# Fitting a minibinder to phosphoenolpyruvate–glycerone phosphotransferase

The surface this binder covers on phosphoenolpyruvate–glycerone phosphotransferase is mostly helical, with phenylalanine, isoleucine and methionine side chains lying among polar and largely acidic neighbours. The 74-residue minibinder meets it chiefly with its second and third helices.

Target sequence: MTDYGIVIVSHQKDVAKGIVALIREVAKDVAITYVGGTEDGGIGTSFEQVAAAISQNPKDKLLAFFDLGSAKMNLEIAIEMSDKQVELMLVPILEGSYTAAALLQANAAIDMIESELSEMTLNK

Starting binder: NPFENETEEERLERERREKLEQIEELMEELAEGGKMSPRKYRRVRKRIEELLEYEDADLDEVLDALRYLIRRFQ

Here is the predicted structure of the unmutated complex.
């Protein structure tokens, strides 16, 4: 499904970058935007950066992955502000995003991707 | 210092109450700014209210998001 992109949000910049580096090995054509850490490089998230990661992704349909609770909160608010269709994925950030990216690269239908991810679901 | 004899627990509760008041003030300011559509404002307000129902809600992160939104929609 070429209509979907991926957004990665972590509390730490290097975690986000590392996840994206792994994903790009298997998903060279998938649109990925990411953010991690605060604007000054500390631990946490920045709402402005999260909102930017959504808006700057070239796709209008997004699967969003996060690691910790305040990243989820920023995503939830940013999703309400966005005109894009953003699905918040309650799955492990690395395993979930890697699986979704690999399946998107292989042109899997979105319902198959959601089915595979549903087996990983956290805190439902 | 009017708070000199305040316990740690009392200080944390006062700070939490102050942050909740700030959140409400910023939401009112966002509504009054007029650049956010009423529908989008109601969705954001509802989401924030849902997040605040959690006991461990990070009030500083909510304030950060609201301050950004005010700057963008002022």

All structures and binding effects here are inferred by computation, not observed in experiments. Each mutant makes one replacement in the current lead, the best binder so far.

## 1. L69→I

What happens when a leucine in binder helix 3 gives way to its isomer, in L69→I? Predicted affinity increases, and this mutant becomes the current lead. Both side chains rest against target F47 and M81, so the partners alone do not explain the gain. Isoleucine branches closer to the backbone and may fit this setting better.

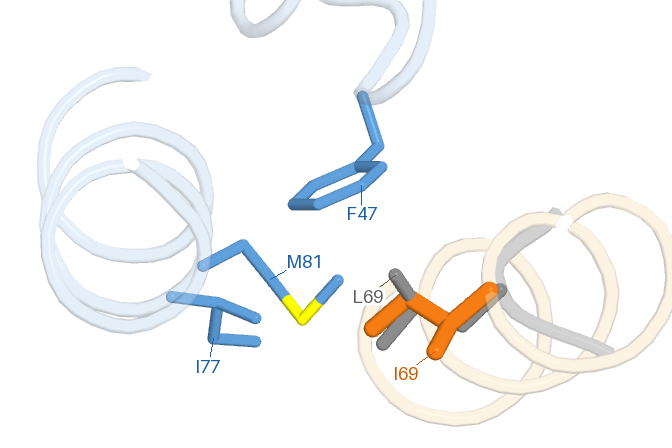
L69→I beside target F47, I77 and M81, with the old side chain gray, the new one orange and target residues blue. In every panel, a dashed line is a polar contact in that particular model; a bond that most other predictions lack is treated as absent in the text.

## 2. I69→V

How does the same position respond to I69→V? The mutant is predicted to bind more weakly, so isoleucine stays. Valine still reaches target F47 and M81, but with one carbon fewer it probably fills the space less completely.

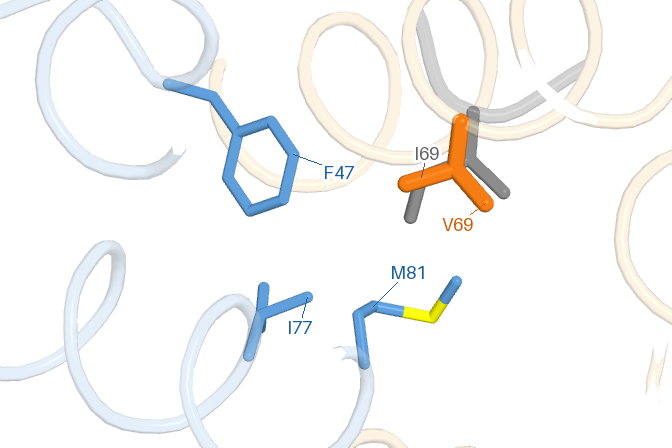
I69→V with target F47, I77 and M81.

## 3. M36→W

What does a large aromatic side chain do in a binder loop, as in M36→W? The predicted effect is negative, and methionine is retained. Either residue lies against target M81. Tryptophan finds no additional partner, and its rigid rings may be harder to accommodate than a flexible chain.

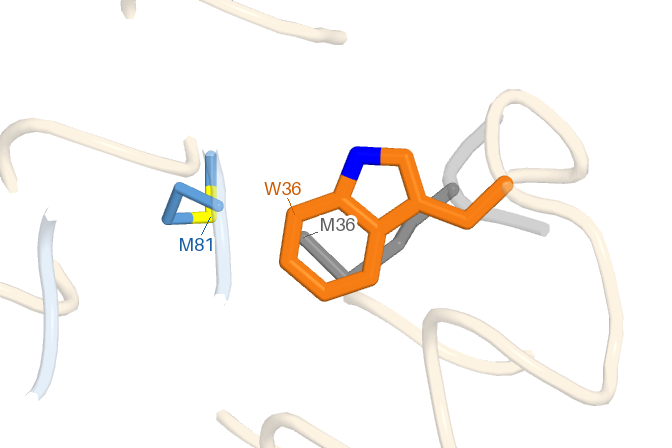
M36→W next to target M81.

## 4. V44→G

What follows if V44→G removes a side chain from binder helix 2? By the model, this mutant is less likely to bind, and it is set aside. Valine sits against target E80 and M81, whereas the glycine mutant cannot be placed reliably on the target. Lost nonpolar contact and glycine's tendency to loosen helices are both plausible causes.

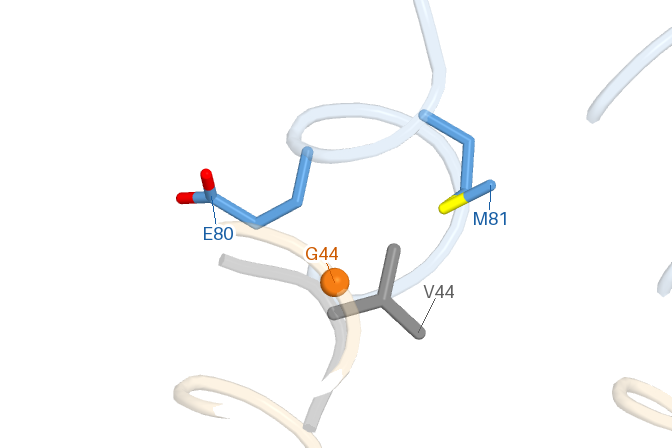
V44→G with target E80 and M81.

## 5. A57→P

How does the binder take to a proline in a loop, through A57→P? It is predicted to bind more tightly, and the replacement is carried forward. Alanine has no consistent target partner, and proline only grazes target M73.

Elsewhere, binder R43 settles against target E80, while binder E55 forms a salt bridge with target K72 and approaches the like-charged target E76. Proline restricts the backbone, so the benefit may come from how it positions other residues.

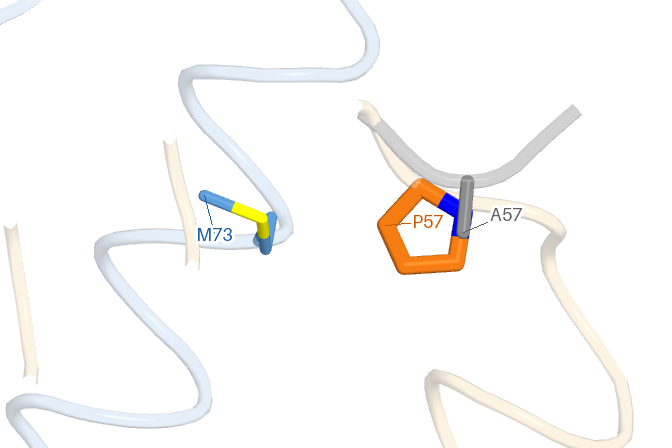
A57→P near target M73.

## 6. L51→I

Does moving a branch point matter in binder helix 2, with L51→I? Predicted affinity is about unchanged, and the current lead keeps leucine. Isoleucine preserves the contacts with target M73 and I77 and adds target E76, to which binder Y54 now makes a hydrogen bond. Binder E55 meanwhile loses both its bridge to target K72 and its proximity to E76. These changes may roughly cancel.

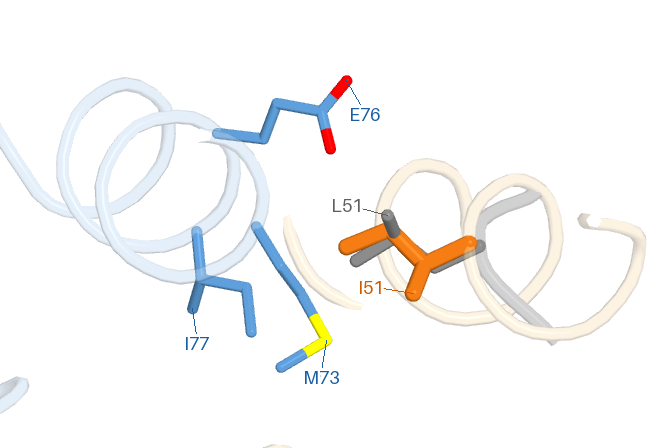
L51→I among target M73, E76 and I77.

## 7. E55→Y

What if E55→Y trades a charge in the binder's loop for an aromatic ring? The mutant is predicted to bind far more weakly and is dropped. Glutamate pairs with target K72, which tyrosine merely brushes. Yet the previous mutant loses that salt bridge at no net cost, so the bridge is unlikely to be the whole explanation. Tyrosine may also disturb the loop.

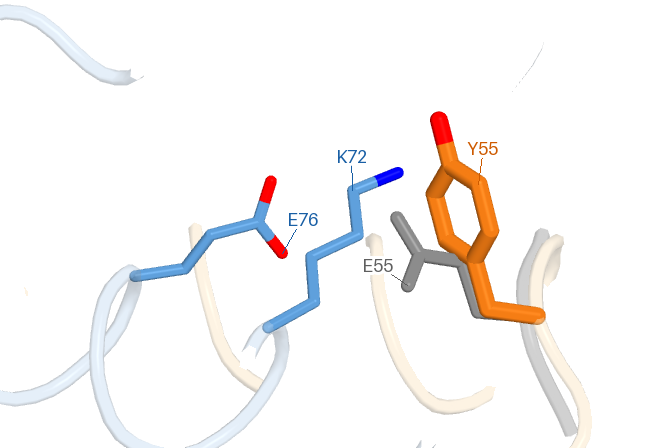
E55→Y with target K72 and E76.

## 8. E61→M

How does a long nonpolar side chain fare in binder helix 3, with E61→M? Predicted affinity decreases, so glutamate remains. In the current lead it touches target M73, while methionine also reaches target N74 and I77.

Binder R47 gains a salt bridge to target E76 and contact with target I77, and binder Y54 meets target M73, but binder E55 parts from target K72 and E76. Broader contact need not mean a better fit, and methionine's length may force an awkward adjustment.

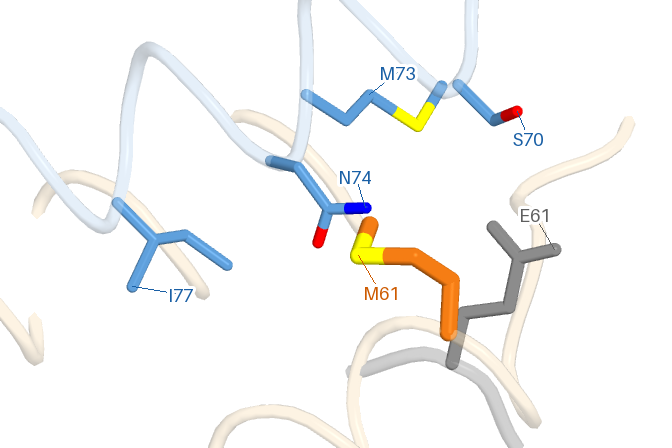
E61→M amid target S70, M73, N74 and I77.

## 9. E61→K

And if E61→K reverses the charge there? This is predicted to be harmful, and the current lead stands. Lysine lies against target M73 just as glutamate does, so the contacts offer no clear explanation. Its positive charge finds no salt-bridge partner on the target.

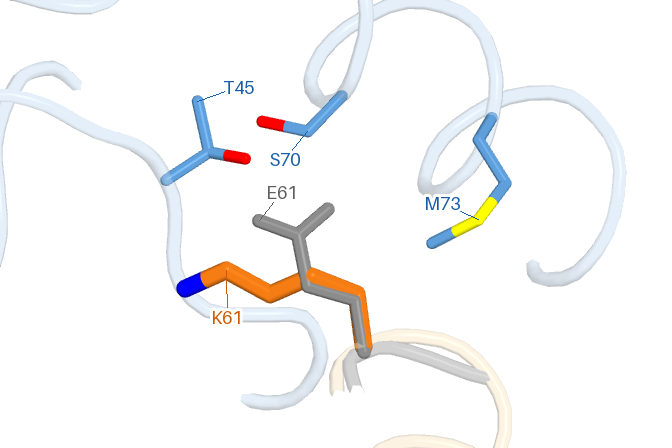
E61→K with target T45, S70 and M73.

## 10. E55→V

What comes of a small branched residue in the binder's loop, through E55→V? The predicted effect is strongly negative, and glutamate is kept. Where glutamate bridges to target K72, the valine mutant has no trustworthy bound arrangement from which to read contacts. Taken with tyrosine, this suggests that the loop prefers a flexible, charged residue here.

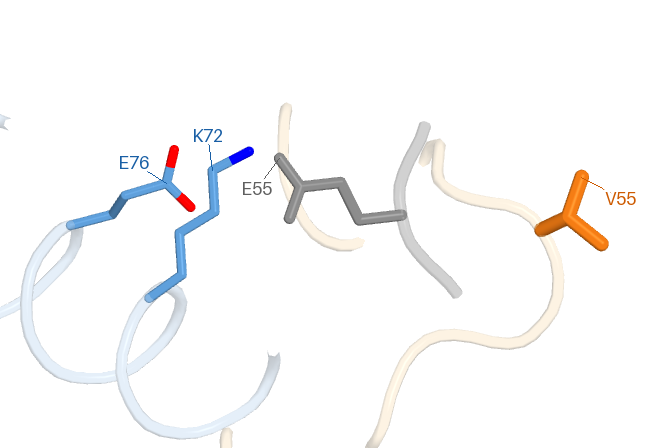
E55→V laid onto the earlier design's pose, with target K72 and E76.

## 11. E61→V

What does valine do in binder helix 3, as E61→V? The model makes this mutant more likely to bind, and it becomes the current lead. Valine keeps the contact with target M73 and adds target S70. Binder D64 gains a hydrogen bond to the backbone of target F47, and binder A65 meets target I77.

A compact side chain may let the helix seat itself better than the longer glutamate, methionine or lysine does. Binder E55 again parts from target K72 and E76, further evidence that its salt bridge is dispensable.

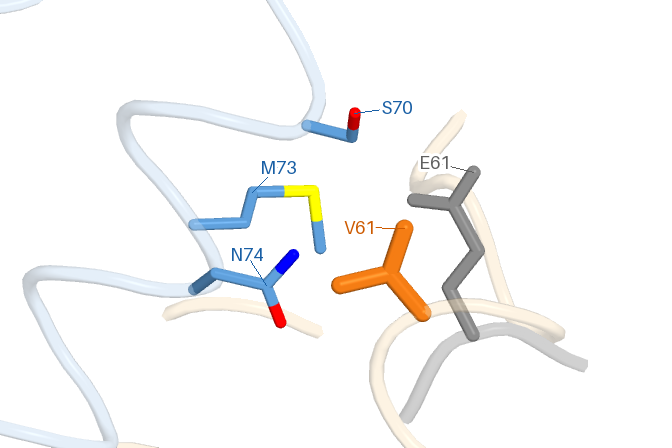
E61→V beside target S70, M73 and N74.

## 12. L51→I

With valine now at binder position 61, what is the effect of L51→I? It is predicted to be helpful, and isoleucine joins the current lead. Both isomers contact target M73 and I77, but binder Y54 now lies against target M73 and E76 and hydrogen-bonds to the latter. The E55 salt bridge that this replacement cost the binder earlier is already gone, which may explain the different outcome.

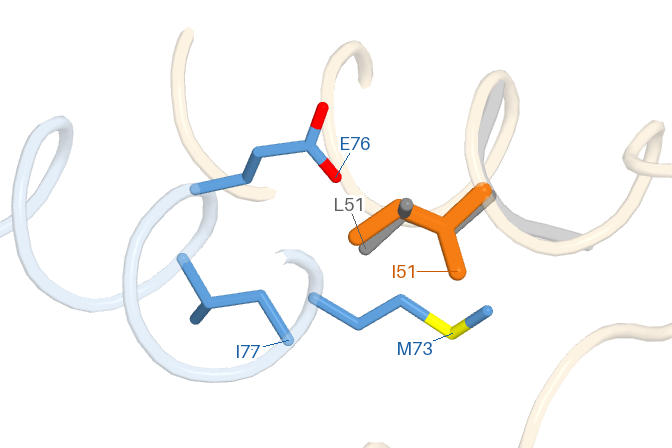
L51→I with target M73, E76 and I77.

## 13. Y68→G

What happens when Y68→G takes a ring out of binder helix 3? Binding is predicted to weaken, so tyrosine stays. Its side chain covers target F47 and E48, which glycine scarcely reaches. Binder R71 gains a salt bridge to target E48, but binder D58 loses its hold on target S70 and M73, and binder Y54 no longer rests on target E76. The ring may therefore help seat the wider interface.

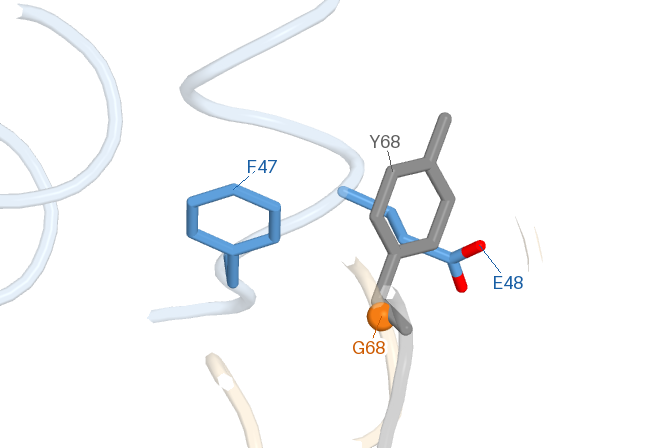
Y68→G opposite target F47 and E48.

## 14. I69→D

How is an acid received in binder helix 3, with I69→D? Predicted affinity falls, and the mutant is not kept. Aspartate retains isoleucine's contact with target M81 but loses target F47. Binder F73 also leaves target M81, and binder R43 loses its close fit against target E80. A carboxylate is costly to strip of water, which probably makes it unsuited to this nonpolar patch.

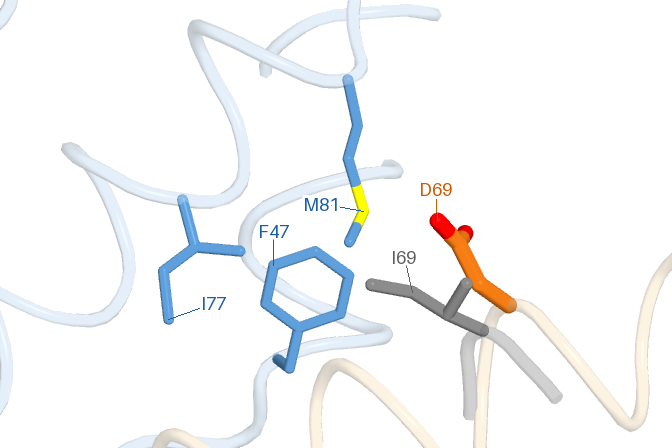
I69→D with target F47, I77 and M81.

## 15. I69→V

How does I69→V fare now that the binder has changed around it? The predicted effect is again negative, leaving isoleucine in place. Valine still touches target F47 and M81, although binder Y54 stops leaning on target E76. The same result in two backgrounds supports the idea that valine is too small here.

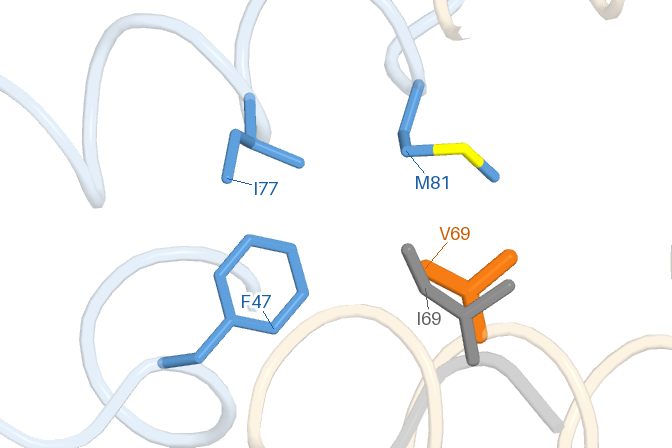
I69→V near target F47, I77 and M81.

## 16. D64→T

What if D64→T puts a neutral polar residue into binder helix 3? By the model, binding becomes less likely, and aspartate is retained. Aspartate hydrogen-bonds to the backbone of target F47, whereas threonine has no lasting partner. Binder D58 also loses its hydrogen bond to target S70, and binder V61 its contacts with target M73 and N74. The aspartate may thus pin this stretch of helix to the target.

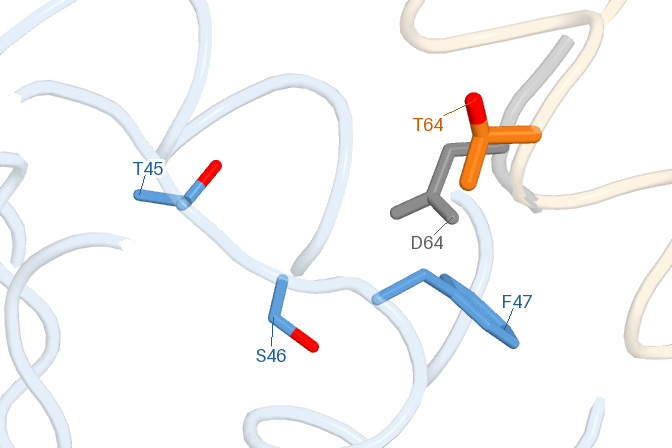
D64→T beside target T45, S46 and F47.

## 17. R72→K

Does the kind of positive charge matter near the end of binder helix 3, in R72→K? The replacement is predicted to be harmless but brings no clear gain, so arginine stays. Neither side chain engages the target consistently, which fits the indifference to this conservative change.

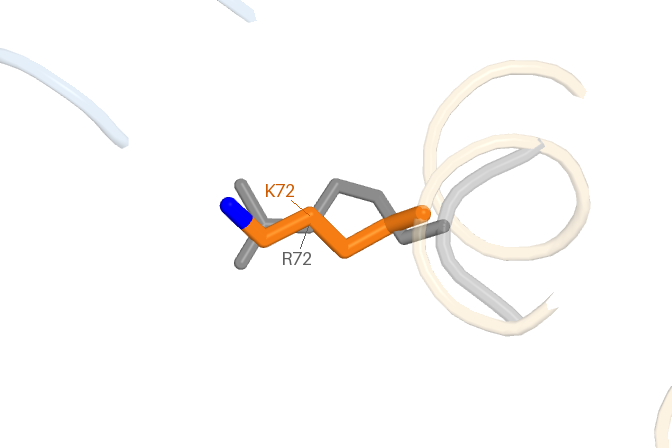
R72→K, with no target residue close enough to be drawn.

## 18. M36→Q

What does a polar side chain of similar length do in the binder's loop, with M36→Q? Predicted affinity holds about level, and the current lead keeps methionine. Glutamine gives up the contact with target M81, which therefore seems to contribute little. Tryptophan's earlier penalty looks more like a problem of bulk than a need for methionine.

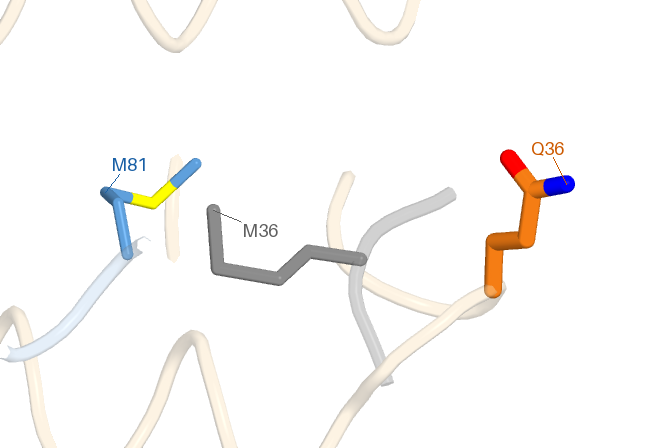
M36→Q with target M81.

## 19. I69→L

What happens if I69→L restores the binder's starting residue? The mutant is predicted to bind about as tightly, and isoleucine remains. Both isomers contact target F47 and M81, while binder R71 gains a salt bridge to target E48 and binder M36 leaves target M81. Isoleucine's early advantage apparently depends on the surrounding design.

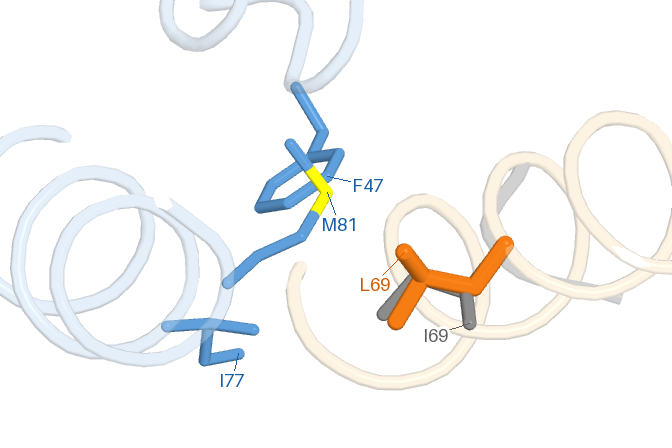
I69→L beside target F47, I77 and M81.

## What this target asks of a binder

The best design is the mutant from trial 12, combining L69→I, A57→P, E61→V and L51→I. It is predicted to bind far more tightly than the starting binder, and its interface is modelled with confidence.

Final binder: NPFENETEEERLERERREKLEQIEELMEELAEGGKMSPRKYRRVRKRIEEILEYEDPDLDVVLDALRYIIRRFQ

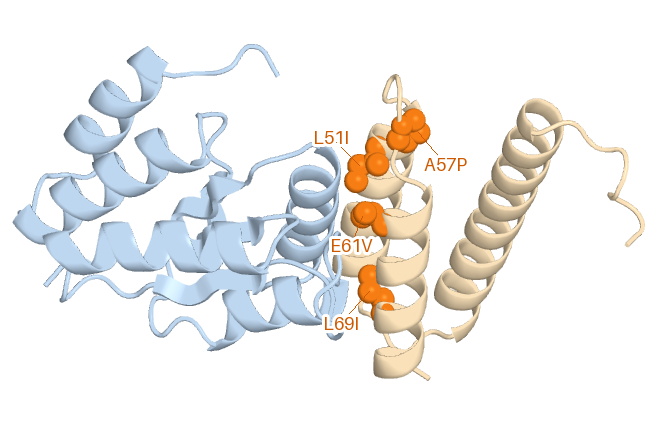
The final complex, with the target pale blue, the binder pale orange and side chains that differ from the start as orange spheres.

The predictions favor well-fitted nonpolar side chains over target F47, M73, I77 and M81. On binder helix 2, that means valine at 44 and, once 61 is valine, isoleucine at 51. On helix 3, it means compact valine at 61, tyrosine at 68, and isoleucine or leucine at 69.

Around this core, the favored design links binder D64 to the backbone of target F47, binder Y54 to target E76, and binder D58 to target S70. Binder K40 pairs with target D83, and binder R43 and R47 with target E80, although only D64 among these polar residues is tested by replacement. In the binder's loop, the predictions favor proline at 57 and, strongly, glutamate at 55, though neither has a steady target contact in the final complex.

They argue against giving the binder glycine at 44 or 68, valine or aspartate at 69, long side chains at 61, threonine at 64, tryptophan at 36 and, most of all, tyrosine or valine at 55.